# A minibinder for a Halalkalibacter LysM protein

The target is a LysM peptidoglycan-binding domain-containing protein from Halalkalibacter oceani, possibly just one domain of it.

Target sequence: MLANEGTYFVYTVKINDTVFGIATMLRSTVDEIEQLNSLYPPFTDPELLYEGRQLIVPYSFTPQAQVLYFVQPGETLPSIAGSFGLDLQAVEALNPQLSDINKIVANQLLELPVQIEIVEEGDSLWRIAERRDLPVSALLHANANRHSFSGDVIYPGYALLLPRCLHKKMENPIGVKRKRQN

Starting minibinder: GLSEADRRVLEGFIRRAEAVESEEDFYRVLLEMYEYLRERFGKSSLYREAHDYMDRLTDIWVRKFRNQ

The predicted pose of the binder on its target:
Amino acid sequence: MLANEGTYFVYTVKINDTVFGIATMLRSTVDEIEQLNSLYPPFTDPELLYEGRQLIVPYSFTPQAQVLYFVQPGETLPSIAGSFGLDLQAVEALNPQLSDINKIVANQLLELPVQIEIVEEGDSLWRIAERRDLPVSALLHANANRHSFSGDVIYPGYALLLPRCLHKKMENPIGVKRKRQN
Amino acid sequence: GLSEADRRVLEGFIRRAEAVESEEDFYRVLLEMYEYLRERFGKSSLYREAHDYMDRLTDIWVRKFRNQ
């Protein structure tokens, strides 16, 4: 299911972070963070976060969905775009507040040209990619650093980053937009 | 440009950020300021000008929480 409102943070886990600490800091909830990142038993231990992995942290603010990324030390706009497999010009266009793209700093908020897909019962990366008219490789790349992400298995409630449809597919096999079953 | 009233509100956020004792409280101020910017200015040309105040928050964050 495509998220159509609210703000989501792409948050990079720091040493000594806990889900509770992150929820408190970013005005979110433990339950939502655990659900969106598959951090609850039996899937994982919510007390075990790995430094450097990314969590989706919900923050309901605006009527239109947006995804914000906290810049990490040493990153540049090109390196951020590359790490998510995003078009640099698309990232620049979403961040008109940047006067110099070479002078981004740690902890700065950037909007990413992505959407959030909430995985539903019976979905798969292949089905989501087909429905959203994206290569599966684009989904894998955008989510490669996500906490608890697997290219093989995804669970209902997991929040996937969807790159916006700005890259070209050589072939569009879906002239038909299927409604999934009832 | 930014009105004097807007500048006073933005300076208020900066003063609050300087006063925080924890990173949790810092992020609370940061998020409130972000909400103010987006609600007040959207992505207009004033948003870019007002966002320069967010850069000052970054400087505070580095000084208080990253310079051990």

Every structure and outcome here is a computed prediction, not an experimental measurement.

## The middle of helix 2

Variant E32D shows essentially no change in predicted affinity. Glu32, on the binder's second helix, only grazes the target's Arg27, while the shorter Asp forms a salt bridge with it. The new pairing brings no clear benefit, so the starting design remains the parent.

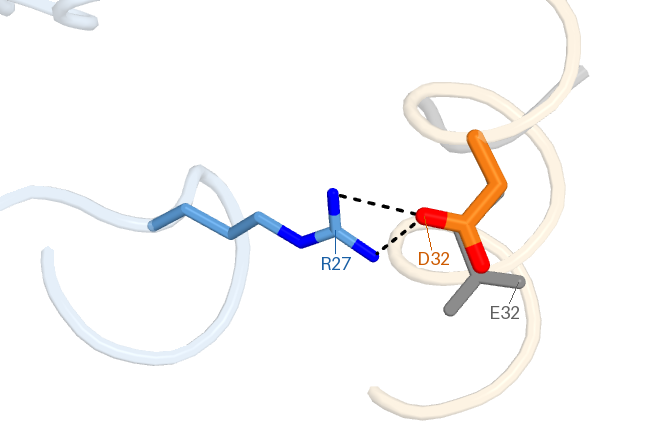
E32D beside the target's Arg27, with the old side chain in gray, the new one in orange and target residues in blue. Only one of the repeated predictions is pictured each time, with dashes for its possible hydrogen bonds; the text follows the consensus of the predictions, so the two can differ.

Y34H/Y47F is predicted to be a far worse binder. In the parent, Tyr34 lies against the target's Phe61, Leu68 and Leu109 and hydrogen-bonds to Gln66, while Tyr47 on helix 3 rests on the target's Gln97. The variant has no reliable docked structure. The smaller, more polar His may suit that hydrophobic patch poorly, but Tyr47 loses its hydroxyl at the same time.

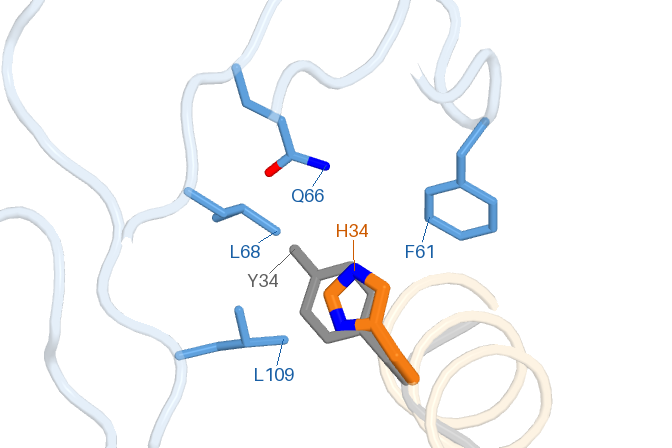
Y34H, laid onto the parent's pose, with the target's Phe61, Gln66, Leu68 and Leu109.

With Y27E/L31V, the modelled interaction is badly undermined. The binder's Tyr27 covers the target's Met25, Leu26, Phe70 and Asn107, hydrogen-bonding to the last, and its Leu31 meets the target's Phe9, Leu26 and Tyr59. The variant cannot be placed with confidence. Swapping a ring for a charge and shortening the neighboring side chain probably strips away too much hydrophobic surface.

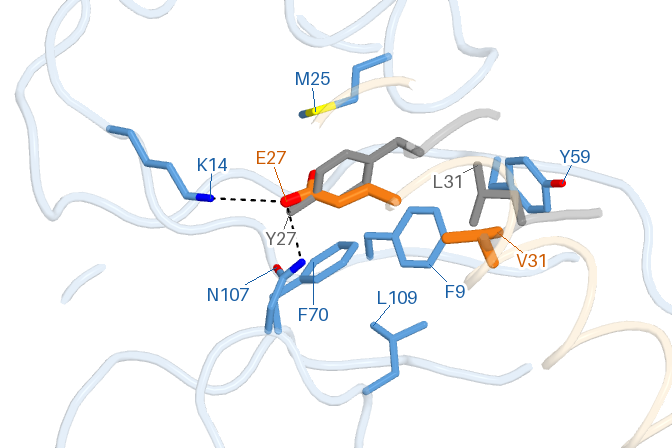
Y27E/L31V among target residues including Phe9, Met25, Tyr59, Phe70 and Asn107.

After E35F/T58N, the binder is expected to hold the target more tightly, and this variant becomes the parent. Glu35 had a salt bridge to the target's Arg27, a hydrogen bond to Tyr59, and packing against Tyr59 and Phe61. Phe35 trades these for packing on the target's Thr7, Tyr59 and Leu68. On helix 3, Asn58 touches the target's Val105 just as Thr did. A ring plausibly suits the largely hydrophobic strand surface, though neither substitution is tested alone.

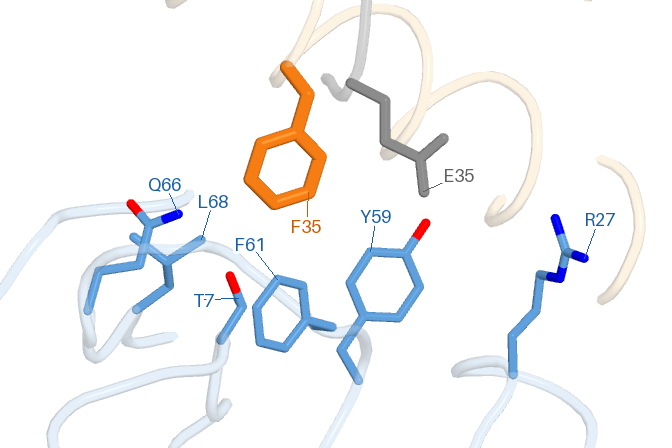
E35F with the target's Thr7, Arg27, Tyr59, Phe61 and Leu68.

## The rim and the center of the interface

The predicted effect of E23Y/R66Y is unfavorable. The binder's Tyr23 packs on the target's Met25, which Glu only brushed. Its Tyr66 reaches the target's Pro73 and removes a positive charge close to Lys14. Both look helpful, and apart from Phe35 losing touch with the target's Thr7, the contacts do not explain the decline.

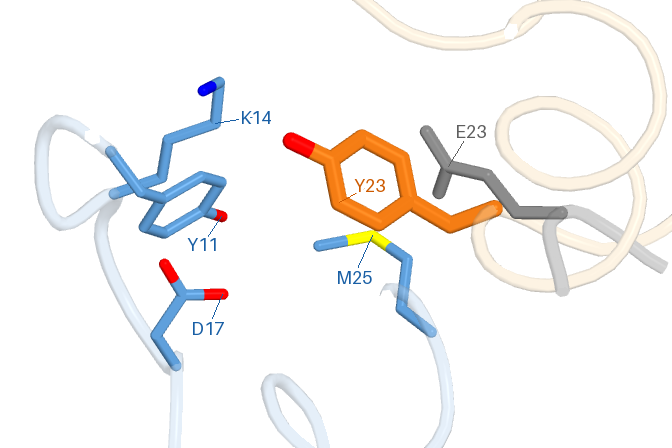
E23Y near the target's Tyr11, Lys14, Asp17 and Met25.

Variant E24N/R48L suffers a large loss in computed affinity. The binder's residue 24 moves from the target's Thr24 to Met25. In this parent, Arg48 hydrogen-bonds to the backbone of the target's Leu98 and packs on Ser99, whereas Leu48 only leans on Pro96 and Gln97. An exposed loop backbone may need a hydrogen-bond donor, which the Leu side chain lacks, although Asn24 could share the blame.

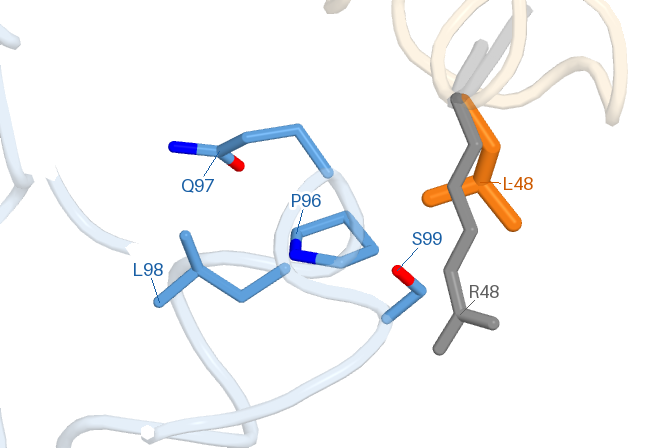
R48L along the target's Pro96, Gln97, Leu98 and Ser99.

L31I makes a better binder in the model and is carried forward. Ile31 keeps Leu's contacts with the target's Phe9 and Tyr59 and adds Phe70. The binder's Leu30 also gains Asn107 and Leu109 on the target, and its His51 gains Gln108, while Phe35 leaves Thr7 and Arg48 leaves Ser99. Since Ile and Leu are the same size, the gain probably comes from how the branched shape sits among the aromatic rings.

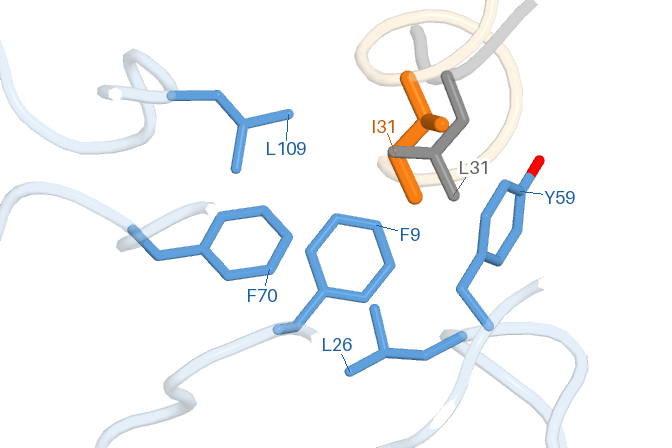
L31I with the target's Phe9, Leu26, Tyr59, Phe70 and Leu109.

## Facing the target's Thr24, Met25 and Val105

E24L/D55V leaves the predicted interaction undisturbed. Leu24 packs on the target's Thr24 and Met25, as Glu does in this parent. On helix 3, Asp55 skims the target's Val105 and Gln108, and Val55 skims only Val105. The side chains become more hydrophobic but find nothing new to touch.

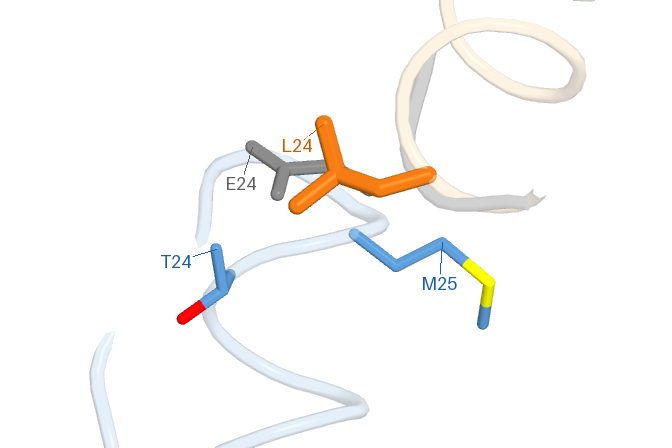
E24L against the target's Thr24 and Met25.

After N58K, the binder is expected to grip more loosely than the parent. Lys58 still packs on the target's Val105, but the binder's Asp52 loses a hydrogen bond to the target's Ser99. A long, charged side chain may fit here less comfortably than a compact, neutral one.

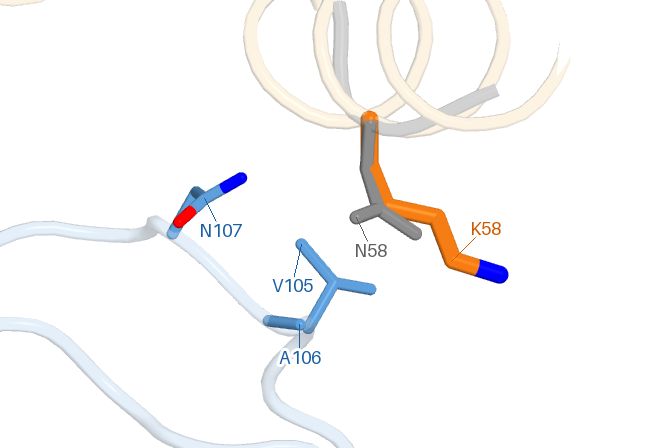
N58K beside the target's Val105, Ala106 and Asn107.

The computed effect of E24R is neutral. Arg24 lies on the target's Thr24 and Met25 just as Glu does. That a charge reversal matters so little suggests this contact relies on the side chain's carbon atoms.

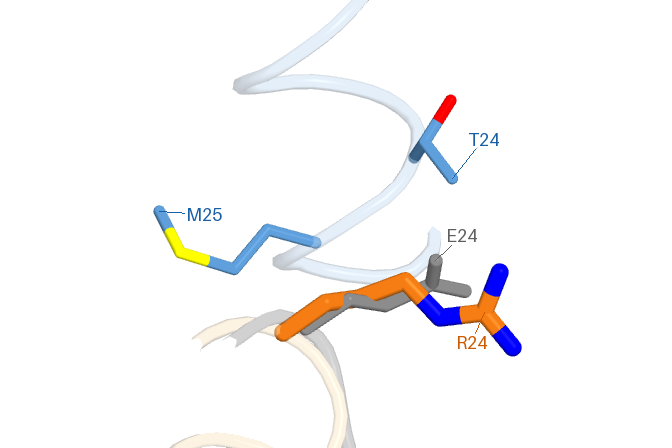
E24R against the target's Thr24 and Met25.

## Around the target's Arg27 and its strands

Variant R28Q/D52E has about the same predicted affinity as the parent. The binder's Arg28 sits close to the target's Arg27, like charge against like. Gln28 instead packs on that arginine and hydrogen-bonds to both it and the Met25 backbone. Meanwhile, Glu52 loses Asp's hydrogen bond to the target's Ser99, though the binder's Arg48 regains contact there. Gains and losses may cancel.

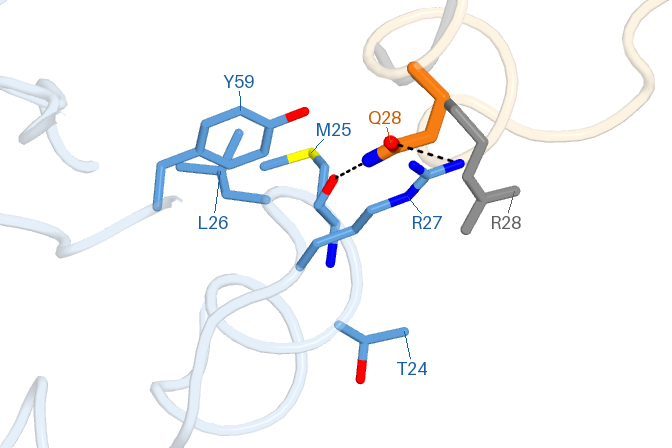
R28Q with the target's Thr24, Met25, Leu26, Arg27 and Tyr59.

E24D/I31Y/R38Y is a much worse binder by prediction, and its pose shifts. Asp24 makes no lasting target contact. Tyr31 leaves the target's Phe9 and Tyr59 for Met25 and Leu26, keeping Phe70. Tyr38 retains Arg's hydrogen bond to the target's Gln66 and adds contacts with Thr7, Tyr59 and Thr62, but gives up a salt bridge to Glu111. The binder's Tyr27 also slips off Met25 and Phe70. Crowding at position 31 is one plausible cause among the three changes.

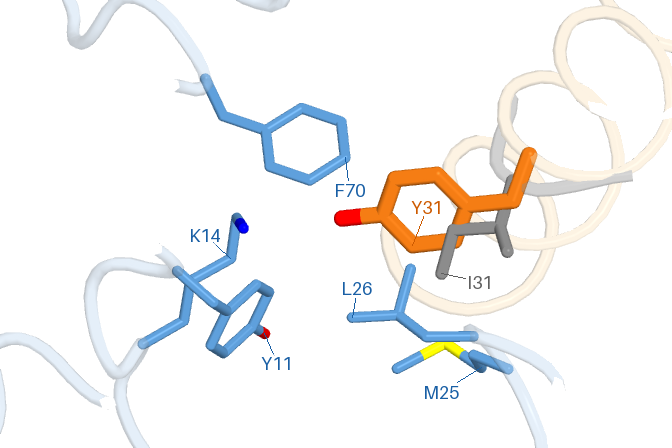
I31Y, with the parent laid onto the new pose, near the target's Lys14, Met25, Leu26 and Phe70.

Y34L severely weakens the modelled interaction. The parent's Tyr34 packs on the target's Leu68 and Leu109, and with Leu in its place no trustworthy pose emerges. This single substitution shows how much rests on position 34. Taken with the earlier His variant, it suggests that neither a hydrophobic chain nor a small ring can replace tyrosine.

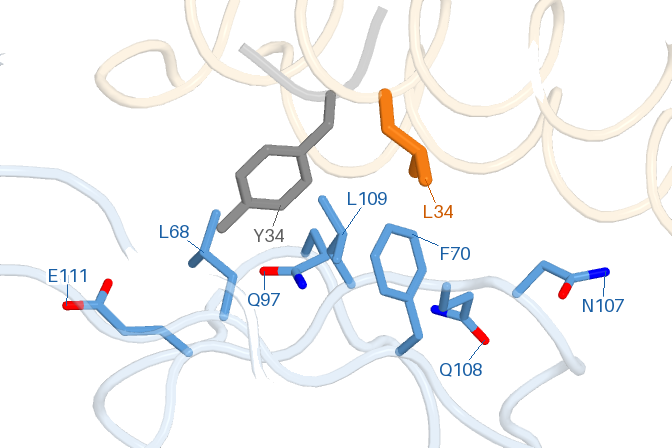
Y34L among target residues including Leu68, Phe70, Leu109 and Glu111.

After R28Y/I31L, the binder is predicted to hold on about as tightly as the parent. Tyr28 replaces the like-charge encounter with packing on the target's Arg27. Leu31 swaps the target's Phe70 for Leu26, and the binder's Leu30 loses Asn107. Because Ile beat Leu on its own, Tyr28 may be offsetting the reversion.

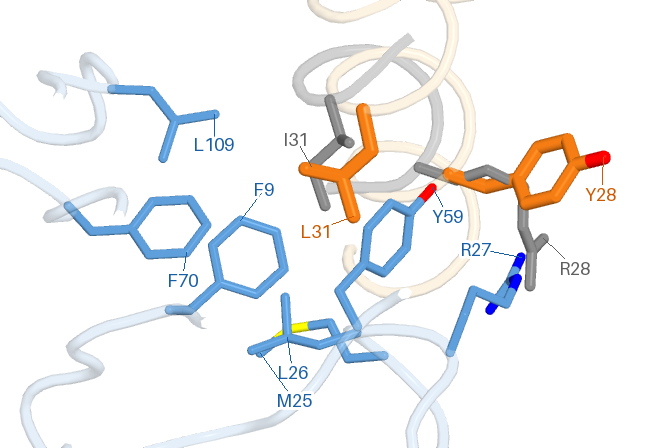
R28Y/I31L with the target's Phe9, Leu26, Arg27, Tyr59 and Phe70.

## The polar flanks

E23D has a neutral effect on computed binding. In this parent, Glu23 forms a salt bridge with the target's Lys14, while the shorter Asp merely brushes Met25. That peripheral charge pair appears dispensable.

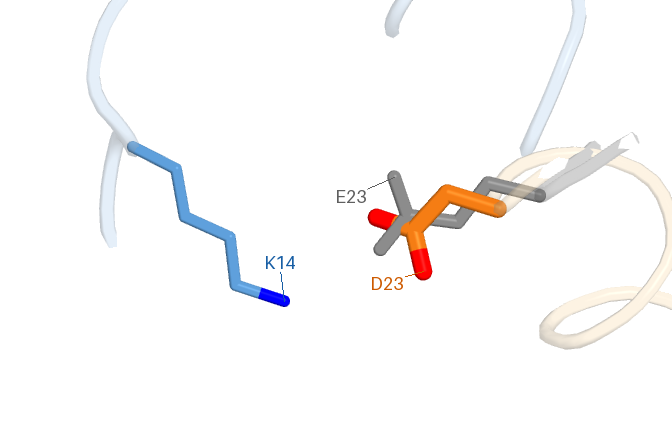
E23D near the target's Lys14.

Variant E24V/R28H/D55L gains predicted affinity and becomes the parent. Val24 keeps the packing on the target's Thr24 and Met25. His28 relieves the charge clash with the target's Arg27, packing against it and hydrogen-bonding to it and to the Thr24 and Met25 backbones. Leu55 settles on the target's Val105, which Asp only grazed, although the binder's His51 loses Gln108. The added hydrogen bonds and fuller packing could both help, but no variant separates them.

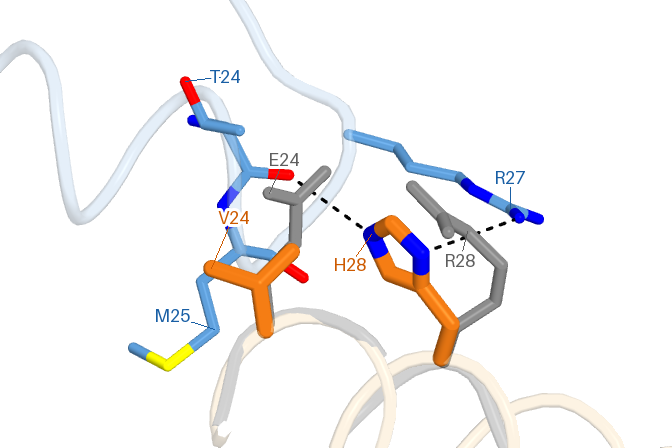
E24V/R28H with the target's Thr24, Met25 and Arg27.

E32D/K43G brings no real change in predicted binding. Asp32 again forms a salt bridge to the target's Arg27, where Glu has no stable contact, and the binder's Ile31 picks up the target's Leu26. Binder position 43, in a loop, makes no steady contact as either Lys or Gly. The parent stays.

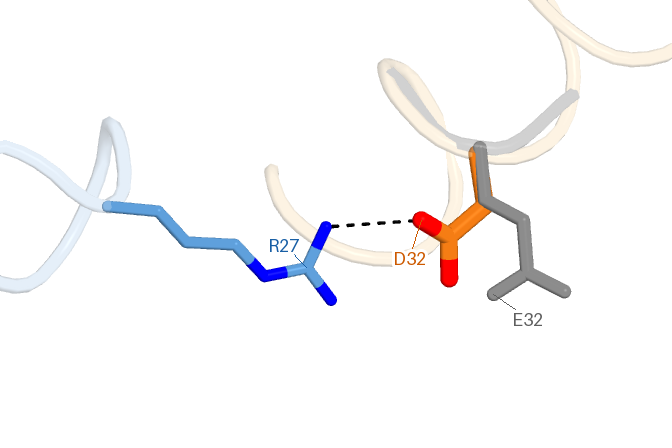
E32D beside the target's Arg27.

## What this target wants

The best design carries E24V/R28H/L31I/E35F/D55L/T58N. It is predicted to bind far better than the start, with a confidently modelled interface.

Final sequence: GLSEADRRVLEGFIRRAEAVESEVDFYHVLIEMYFYLRERFGKSSLYREAHDYMLRLNDIWVRKFRNQ

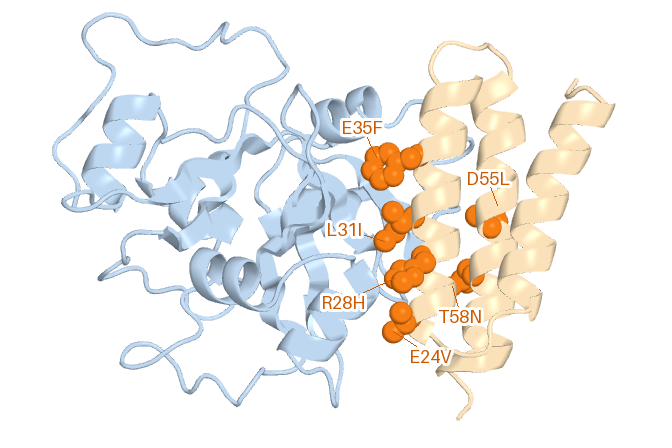
The final complex, with the target in pale blue, the binder in pale orange and side chains that differ from the start as orange spheres.

The predictions favor a hydrophobic stripe on the binder's helix 2. Tyr27 covers the target's Met25, Phe70 and Asn107, Ile31 fits among Phe9, Tyr59 and Phe70, and Tyr34 and Phe35 span Leu109, Leu68 and Tyr59. The evidence is most direct for Tyr at 34 and Ile at 31.

Around that stripe, the models favor hydrogen bonds from the binder's His28 to the target's Arg27 and nearby backbone, Arg38 to Gln66, Arg48 to the Pro96 backbone, and Asp52 to Ser99. Leu55 and a compact Asn58 suit the target's Val105, though these, like His28 and Phe35, arrived with other substitutions. Binder position 24 tolerates Glu, Arg, Leu and Val, and salt bridges from 23 or 32 add little.

The predictions argue against Leu at 34 and Lys at 58. They also cast doubt on Glu27, Val31, Tyr31, His34, Tyr38, Leu48, and Asn or Asp at 24, each seen only in combinations that fared badly.